The target was an anti-sigma factor antagonist from Leptospiraceae.

Target sequence: MVIRETSSNQVVVITIEGEVDLYNAKELKDILDDKMRKHQYEIVVNLEKVPFMDSSGIGTLVTAMYKLKKYHGNLKVCSVHGSVAKVFKMTGMESHLEVFDTEEMAVQSLISERNSHSD

Starting binder: PSERELIRAELRELRAELREVGREVEAAERAVERAAGSPGAEEAAEILDDLEDRRIWTMVIVDNLEKRLQ

None of these binders was made or assayed, so every structure and binding effect is a computed prediction.

The first mutant changed the binder's isoleucine 56 to phenylalanine, at a second-helix position with no lasting target contact. Predicted affinity increased, and this became the parent sequence. Phe56 made no lasting contact either, leaving the gain unexplained.

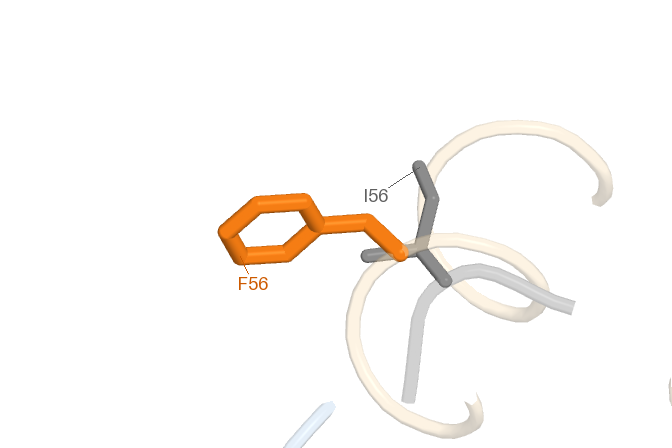
Isoleucine 56 to phenylalanine, with no target residue near enough to draw; close-ups show old side chains in gray, new ones in orange and target residues in blue. Here and below, any dashes link polar atoms that lie close in one sampled model; a bond that most other predictions lack is treated as absent in the text.

Two second-helix swaps followed: aspartate 49 to serine and asparagine 64 to glycine. Asp49 had formed a salt bridge with target Lys70, and Asn64 a hydrogen bond to the backbone of target Thr91. The mutant scored far below the parent sequence, which was kept. It could not be placed reliably on the target, perhaps because two polar links went at once.

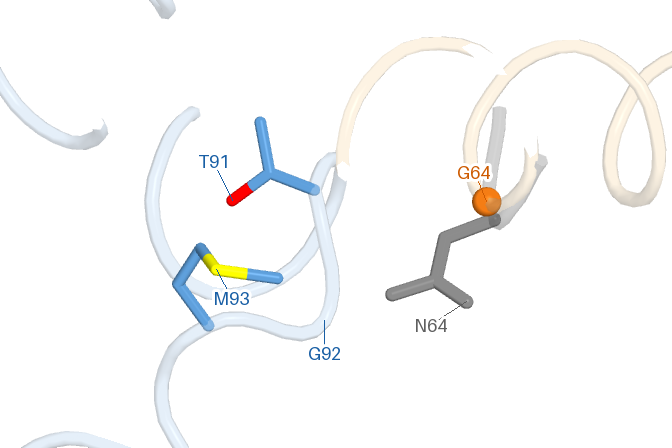
Asparagine 64 to glycine, beside target Thr91, Gly92 and Met93.

Asparagine 64 to glycine was next paired with valine 60 to isoleucine, where the valine had only grazed target Met93. Predicted affinity decreased, and both swaps were dropped. The binding mode was uncertain, and neither swap could be blamed individually.

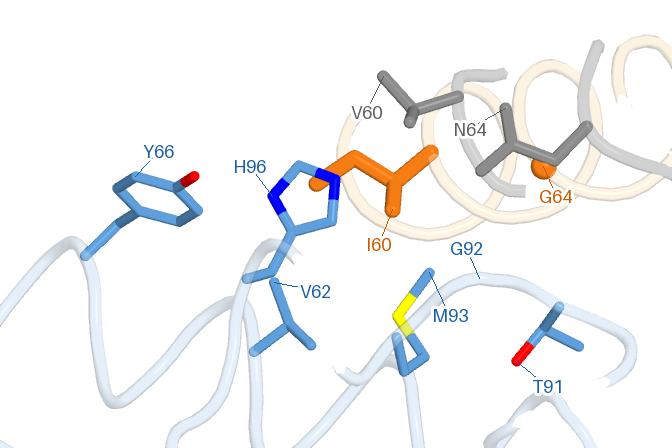
Valine 60 to isoleucine and asparagine 64 to glycine, near target Val62, Tyr66, Thr91, Met93 and His96.

Changing isoleucine 61 to leucine altered a second-helix side chain that rested against target Thr91 and Met93. This was predicted to weaken binding greatly and was rejected. No dependable pose emerged. The two residues are equal in size but branch differently, so shape probably mattered here.

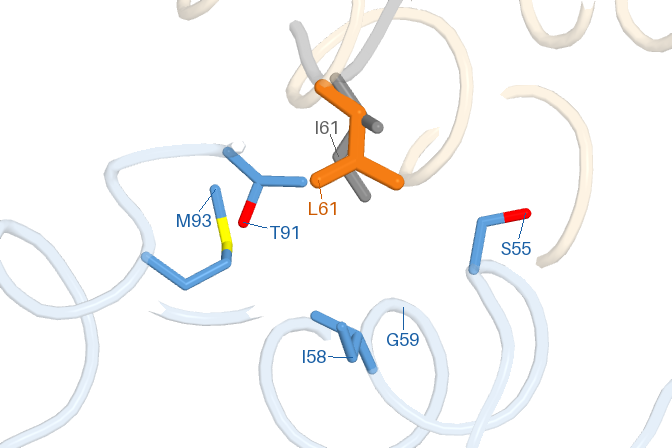
Isoleucine 61 to leucine, among target Ser55, Ile58, Gly59, Thr91 and Met93.

Another mutant combined valine 60 to alanine with leucine 65 to tyrosine. Val60 had brushed target Met93, while Leu65 lay against target Met90. It scored far below the parent sequence and was discarded. With its placement unresolved, the effects of shrinking one side chain and enlarging the other could not be separated.

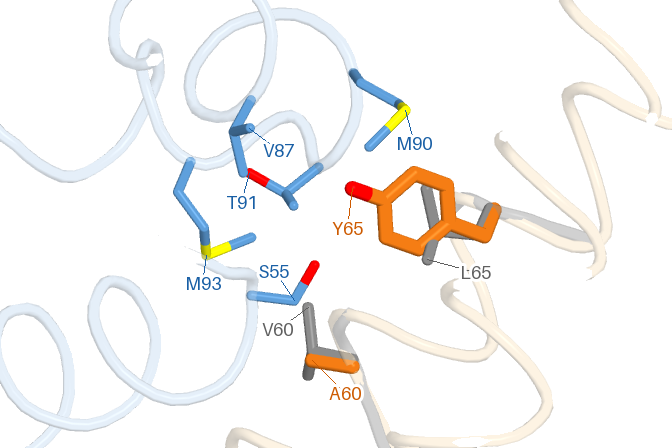
Leucine 65 to tyrosine and valine 60 to alanine, overlaid on the parent's pose near target Met90, Thr91 and Met93.

Glutamate 17 to arginine came with leucine 65 to glutamine. Glu17, in the first helix, had touched target Leu22 and hydrogen-bonded to target Ser56; Leu65 had met target Met90. Predicted affinity fell sharply, so neither was kept. The model found no convincing arrangement. Reversing a charge or putting a polar amide beside methionine could each have contributed.

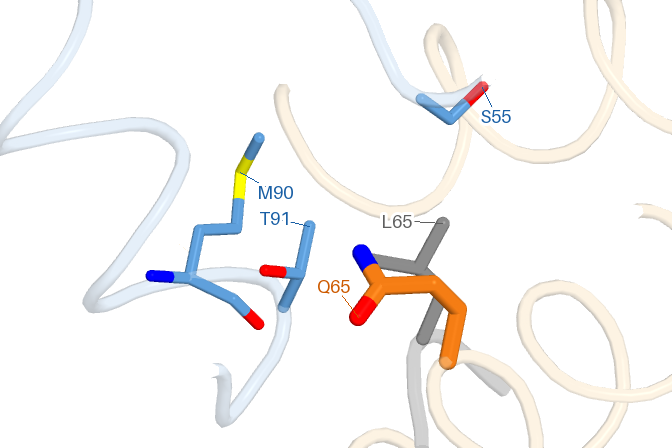
Leucine 65 to glutamine, near target Ser55, Met90 and Thr91.

Glutamate 17 to asparagine and asparagine 64 to leucine replaced the hydrogen-bond partners of target Ser56 and Thr91. The pair was predicted to weaken binding and was set aside. The binder shifted, leaving Asn17 without a stable contact and Leu64 against target Met93 and His96. Binder Asp49 gained a salt bridge to target Lys29, but binder Glu10 and Leu14 lost contacts with target Ser55, apparently an unfavorable trade.

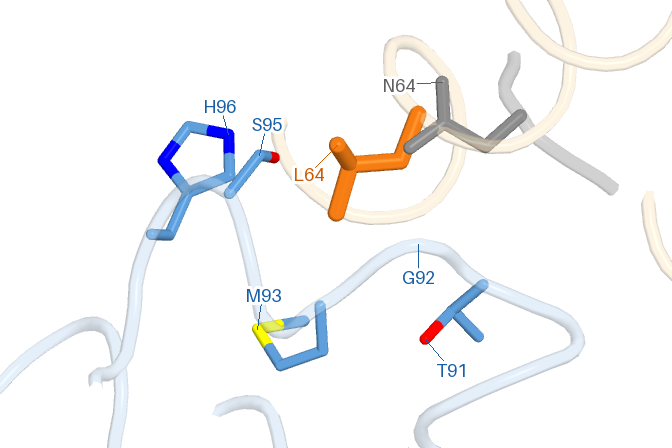
Asparagine 64 to leucine, near target Thr91, Met93 and His96.

Asparagine 64 to glycine was then tried alone, removing the side chain that bonded to target Thr91. The mutant scored below the parent sequence and was not retained. Its pose was uncertain, suggesting that the hydrogen bond helped seat this version of the binder. The steeper drop when Ser49 accompanied it hinted that Asp49 also contributed.

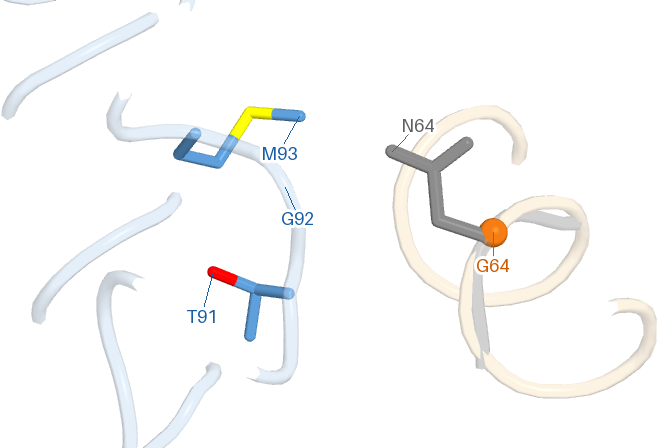
Asparagine 64 to glycine, overlaid on the parent's pose beside target Thr91, Gly92 and Met93.

Tryptophan 57 to phenylalanine was combined with isoleucine 61 to glycine. In the second helix, Trp57 had covered target Val62, Thr63, Tyr66 and His96, and Ile61 had met target Thr91 and Met93. Predicted affinity decreased steeply, and the parent sequence stayed. No reliable complex was modelled, plausibly because both swaps removed nonpolar surface from the interface's center.

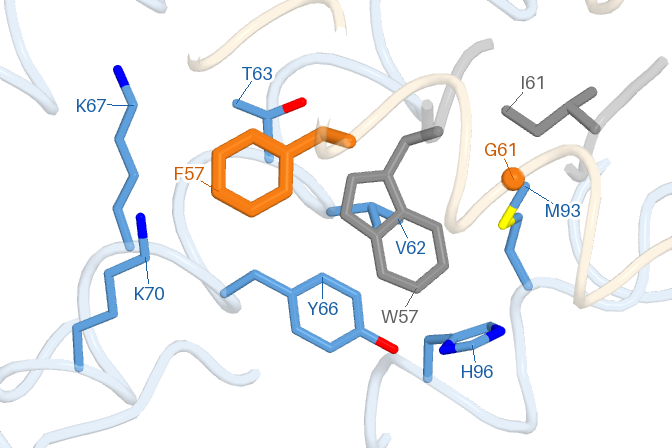
Tryptophan 57 to phenylalanine and isoleucine 61 to glycine, near target Val62, Thr63, Tyr66, Met93 and His96.

Aspartate 50 to asparagine accompanied leucine 65 to tyrosine. Asp50 had bridged target Lys29 and Lys67 while sitting near the like-charged target Asp33, and Leu65 had touched target Met90. Scoring far below the parent sequence, this mutant was dropped. Its position was unclear. Neutral asparagine cannot form salt bridges, though the tyrosine may have shared the blame.

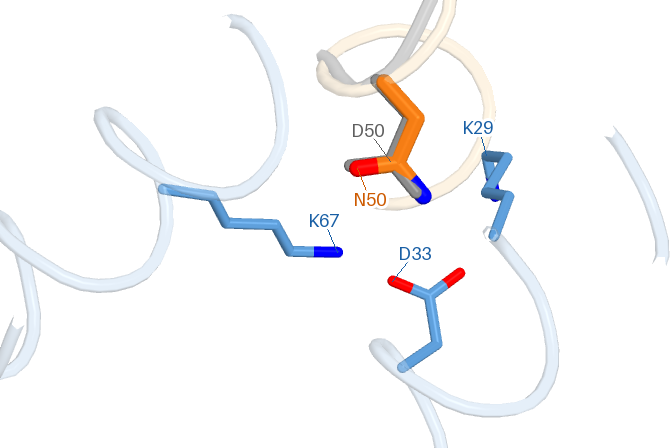
Aspartate 50 to asparagine, overlaid on the parent's pose near target Lys29, Asp33 and Lys67.

Next came glutamate 10 to aspartate with leucine 65 to phenylalanine. Glu10, in the first helix, had hydrogen-bonded to the side chain and backbone of target Ser55, and Leu65 had leaned on target Met90. The swaps were predicted to weaken binding severely and were abandoned. No trustworthy pose resulted; the shorter acid may have fallen short of the serine, or the ring may have fitted this arrangement poorly.

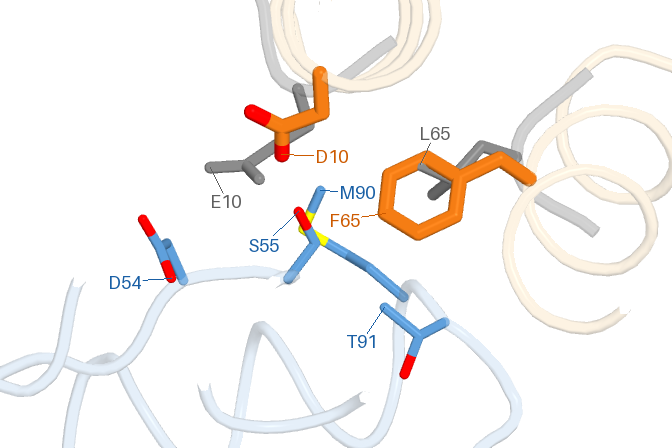
Leucine 65 to phenylalanine and glutamate 10 to aspartate, near target Asp54, Ser55, Met90 and Thr91.

A single swap, glutamate 10 to glycine, removed the side chain bonded to target Ser55. Predicted affinity decreased, so Glu10 remained. Gly10 held no lasting contact, suggesting that those hydrogen bonds were useful in this pose.

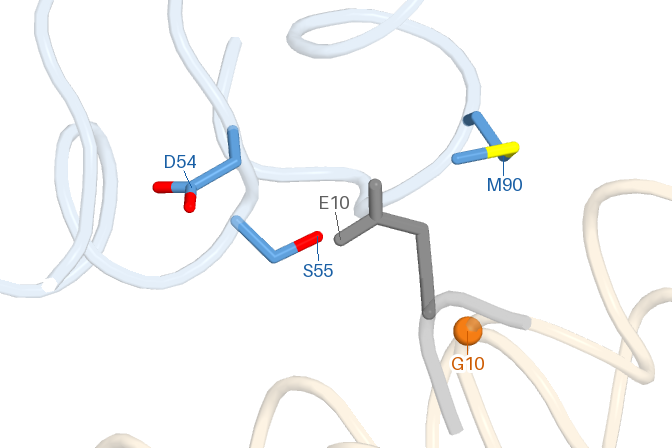
Glutamate 10 to glycine, near target Asp54, Ser55 and Met90.

Methionine 59 to proline was paired with asparagine 64 to glycine. Met59, in the second helix, had no consistent target contact, while Asn64 bonded to target Thr91. The mutant scored far above the parent sequence and replaced it. Pro59 also lacked a consistent contact, and Gly64 only skimmed target Met90 and Thr91, but the binder moved. Its Asp49 now bridged target Lys29, close to target Asp33, and its Asp50 met target Lys26. Binder Glu10 lost its bond to the backbone of target Ser55, and Glu17 its bond to target Ser56.

Since Gly64 alone had scored worse, the proline made the difference, at least alongside glycine. Proline often kinks a helix and may have reshaped this one for a better fit.

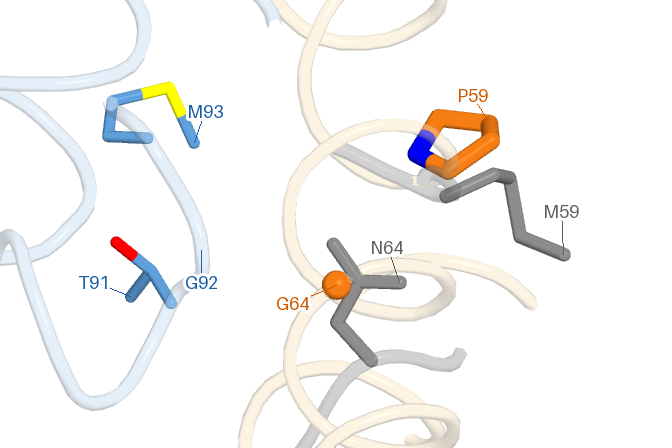
Asparagine 64 to glycine and methionine 59 to proline, with target Thr91, Gly92 and Met93.

Isoleucine 61 to leucine was revisited in the new pose, where Ile61 lightly touched target Ser55, Ile58, Gly59, Thr91 and Met93. Predicted affinity dropped steeply, and isoleucine was kept. Leu61 settled against target Ser55, while binder Arg68 traded packing on target Lys89 for hydrogen bonds to the backbone of target Lys89 and Met90. Losses in both poses pointed to a preference for isoleucine's shape.

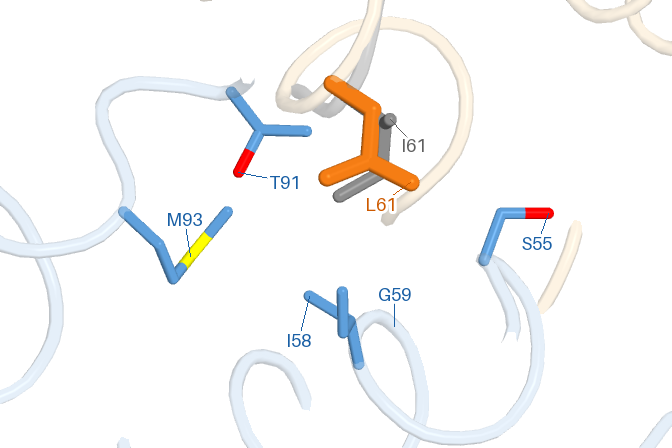
Isoleucine 61 to leucine, surrounded by target Ser55, Ile58, Gly59, Thr91 and Met93.

Glutamate 3 to lysine and glutamate 46 to proline changed one residue in each helix. Glu3 had grazed target Met90, and Glu46 had bridged target Lys26 near target Asp30. This mutant scored far below the parent sequence and was rejected. Its placement was unreliable. The lost salt bridge, a helix distorted by proline or the charge reversal could each have been responsible.

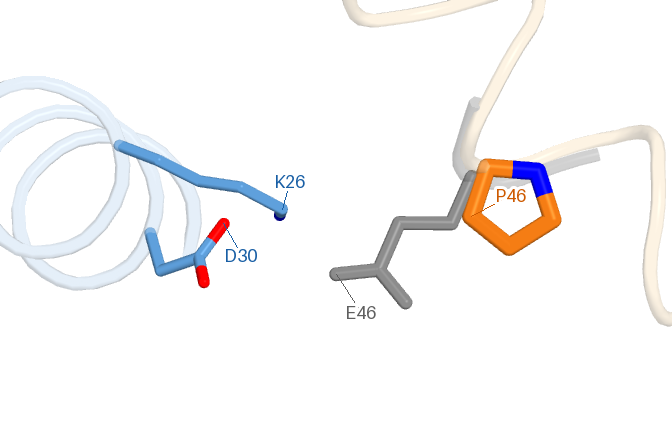
Glutamate 46 to proline, near target Lys26 and Asp30.

Phenylalanine 56 to isoleucine was tried with tryptophan 57 to glutamine. By now Phe56 lay against target Thr63 and Tyr66, and Trp57 across target Ser55, Ser56 and Gly59. The pair was predicted to weaken binding greatly, so both aromatics stayed. Ile56 touched target Thr63 and Lys67, while Gln57 kept only target Gly59. Binder Ile7, Glu10 and Asp50 also lost contacts. Gains at binder Val60 and Asp63 apparently could not replace two broad rings.

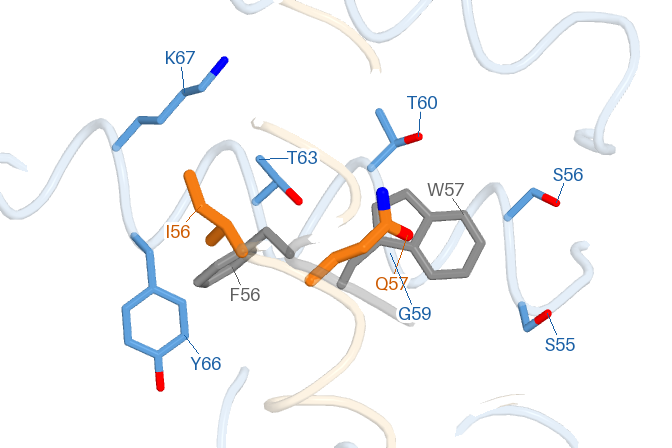
Tryptophan 57 to glutamine and phenylalanine 56 to isoleucine, near target Ser55, Ser56, Gly59, Thr63, Tyr66 and Lys67.

Valine 60 to isoleucine was combined with leucine 65 to tyrosine. Val60 now rested on target His96, and Leu65 on target Met90 and Thr91. Predicted affinity increased, making this the parent sequence. The larger residues kept the same partners and may have covered them more fully. Binder Glu3 gained packing against target Met90, while Glu10 lost its remaining bond to target Ser55. Neither swap was isolated, and both had appeared in losing mutants, so their value probably depended on the shifted pose or on each other.

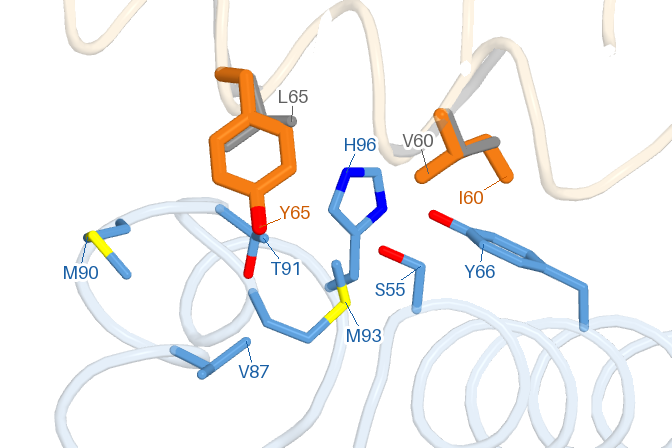
Leucine 65 to tyrosine and valine 60 to isoleucine, near target Tyr66, Met90, Thr91, Met93 and His96.

Tryptophan 57 to serine and tyrosine 65 to alanine replaced the rings lying over target Ser55, Ser56 and Gly59 and over target Met90 and Thr91. The mutant scored far below the parent sequence and was discarded. Ser57 retained only target Gly59, Ala65 just brushed its partners, and binder Glu3 left target Met90. New packing by binder Ile60 and Ile61 seemingly could not offset the lost surface.

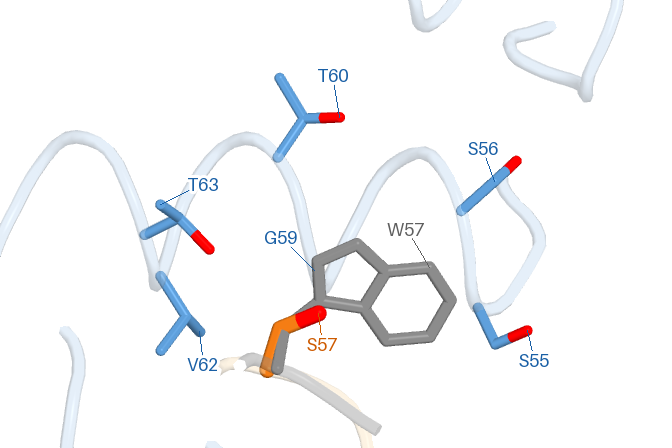
Tryptophan 57 to serine, near target Ser55, Ser56, Gly59 and Thr63.

The best design carried Phe56, Pro59, Ile60, Gly64 and Tyr65. It scored far above the starting binder, with a confidently modelled interface.

Final binder: PSERELIRAELRELRAELREVGREVEAAERAVERAAGSPGAEEAAEILDDLEDRRFWTPIIVDGYEKRLQ

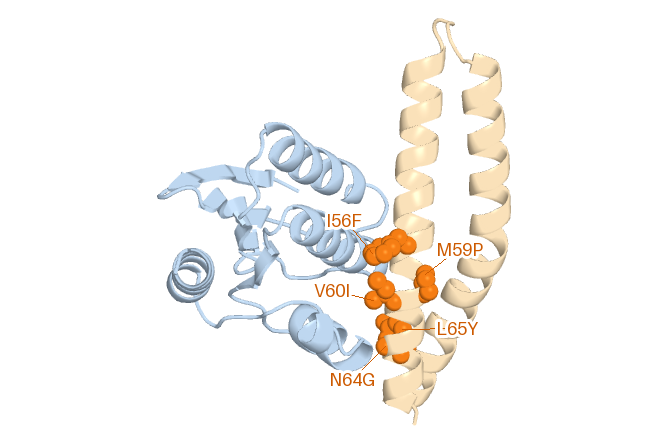
The final complex, with the target pale blue, the binder pale orange and the changed side chains as orange spheres.

Overall, the predictions favored a binder whose second helix laid large nonpolar side chains across the target: Phe56 on target Thr63 and Tyr66, Trp57 over target Ser55, Ser56 and Gly59, Ile60 on target His96, and Ile61 on target Ile58. Binder Tyr65 covered target Met90 and Thr91, with binder Glu3, Ile7 and Arg68 also surrounding that methionine. Acids at binder positions 46, 49, 50 and 53 suited target Lys26, Lys29 and Lys67, despite the nearby target Asp30 and Asp33. Pro59 with Gly64 appeared to set the preferred pose.

The predictions disfavored leucine at binder position 61 and Gly64 without Pro59. Mutants that shrank the aromatics or removed acids facing the lysines also fared poorly, although those swaps were only tried in pairs.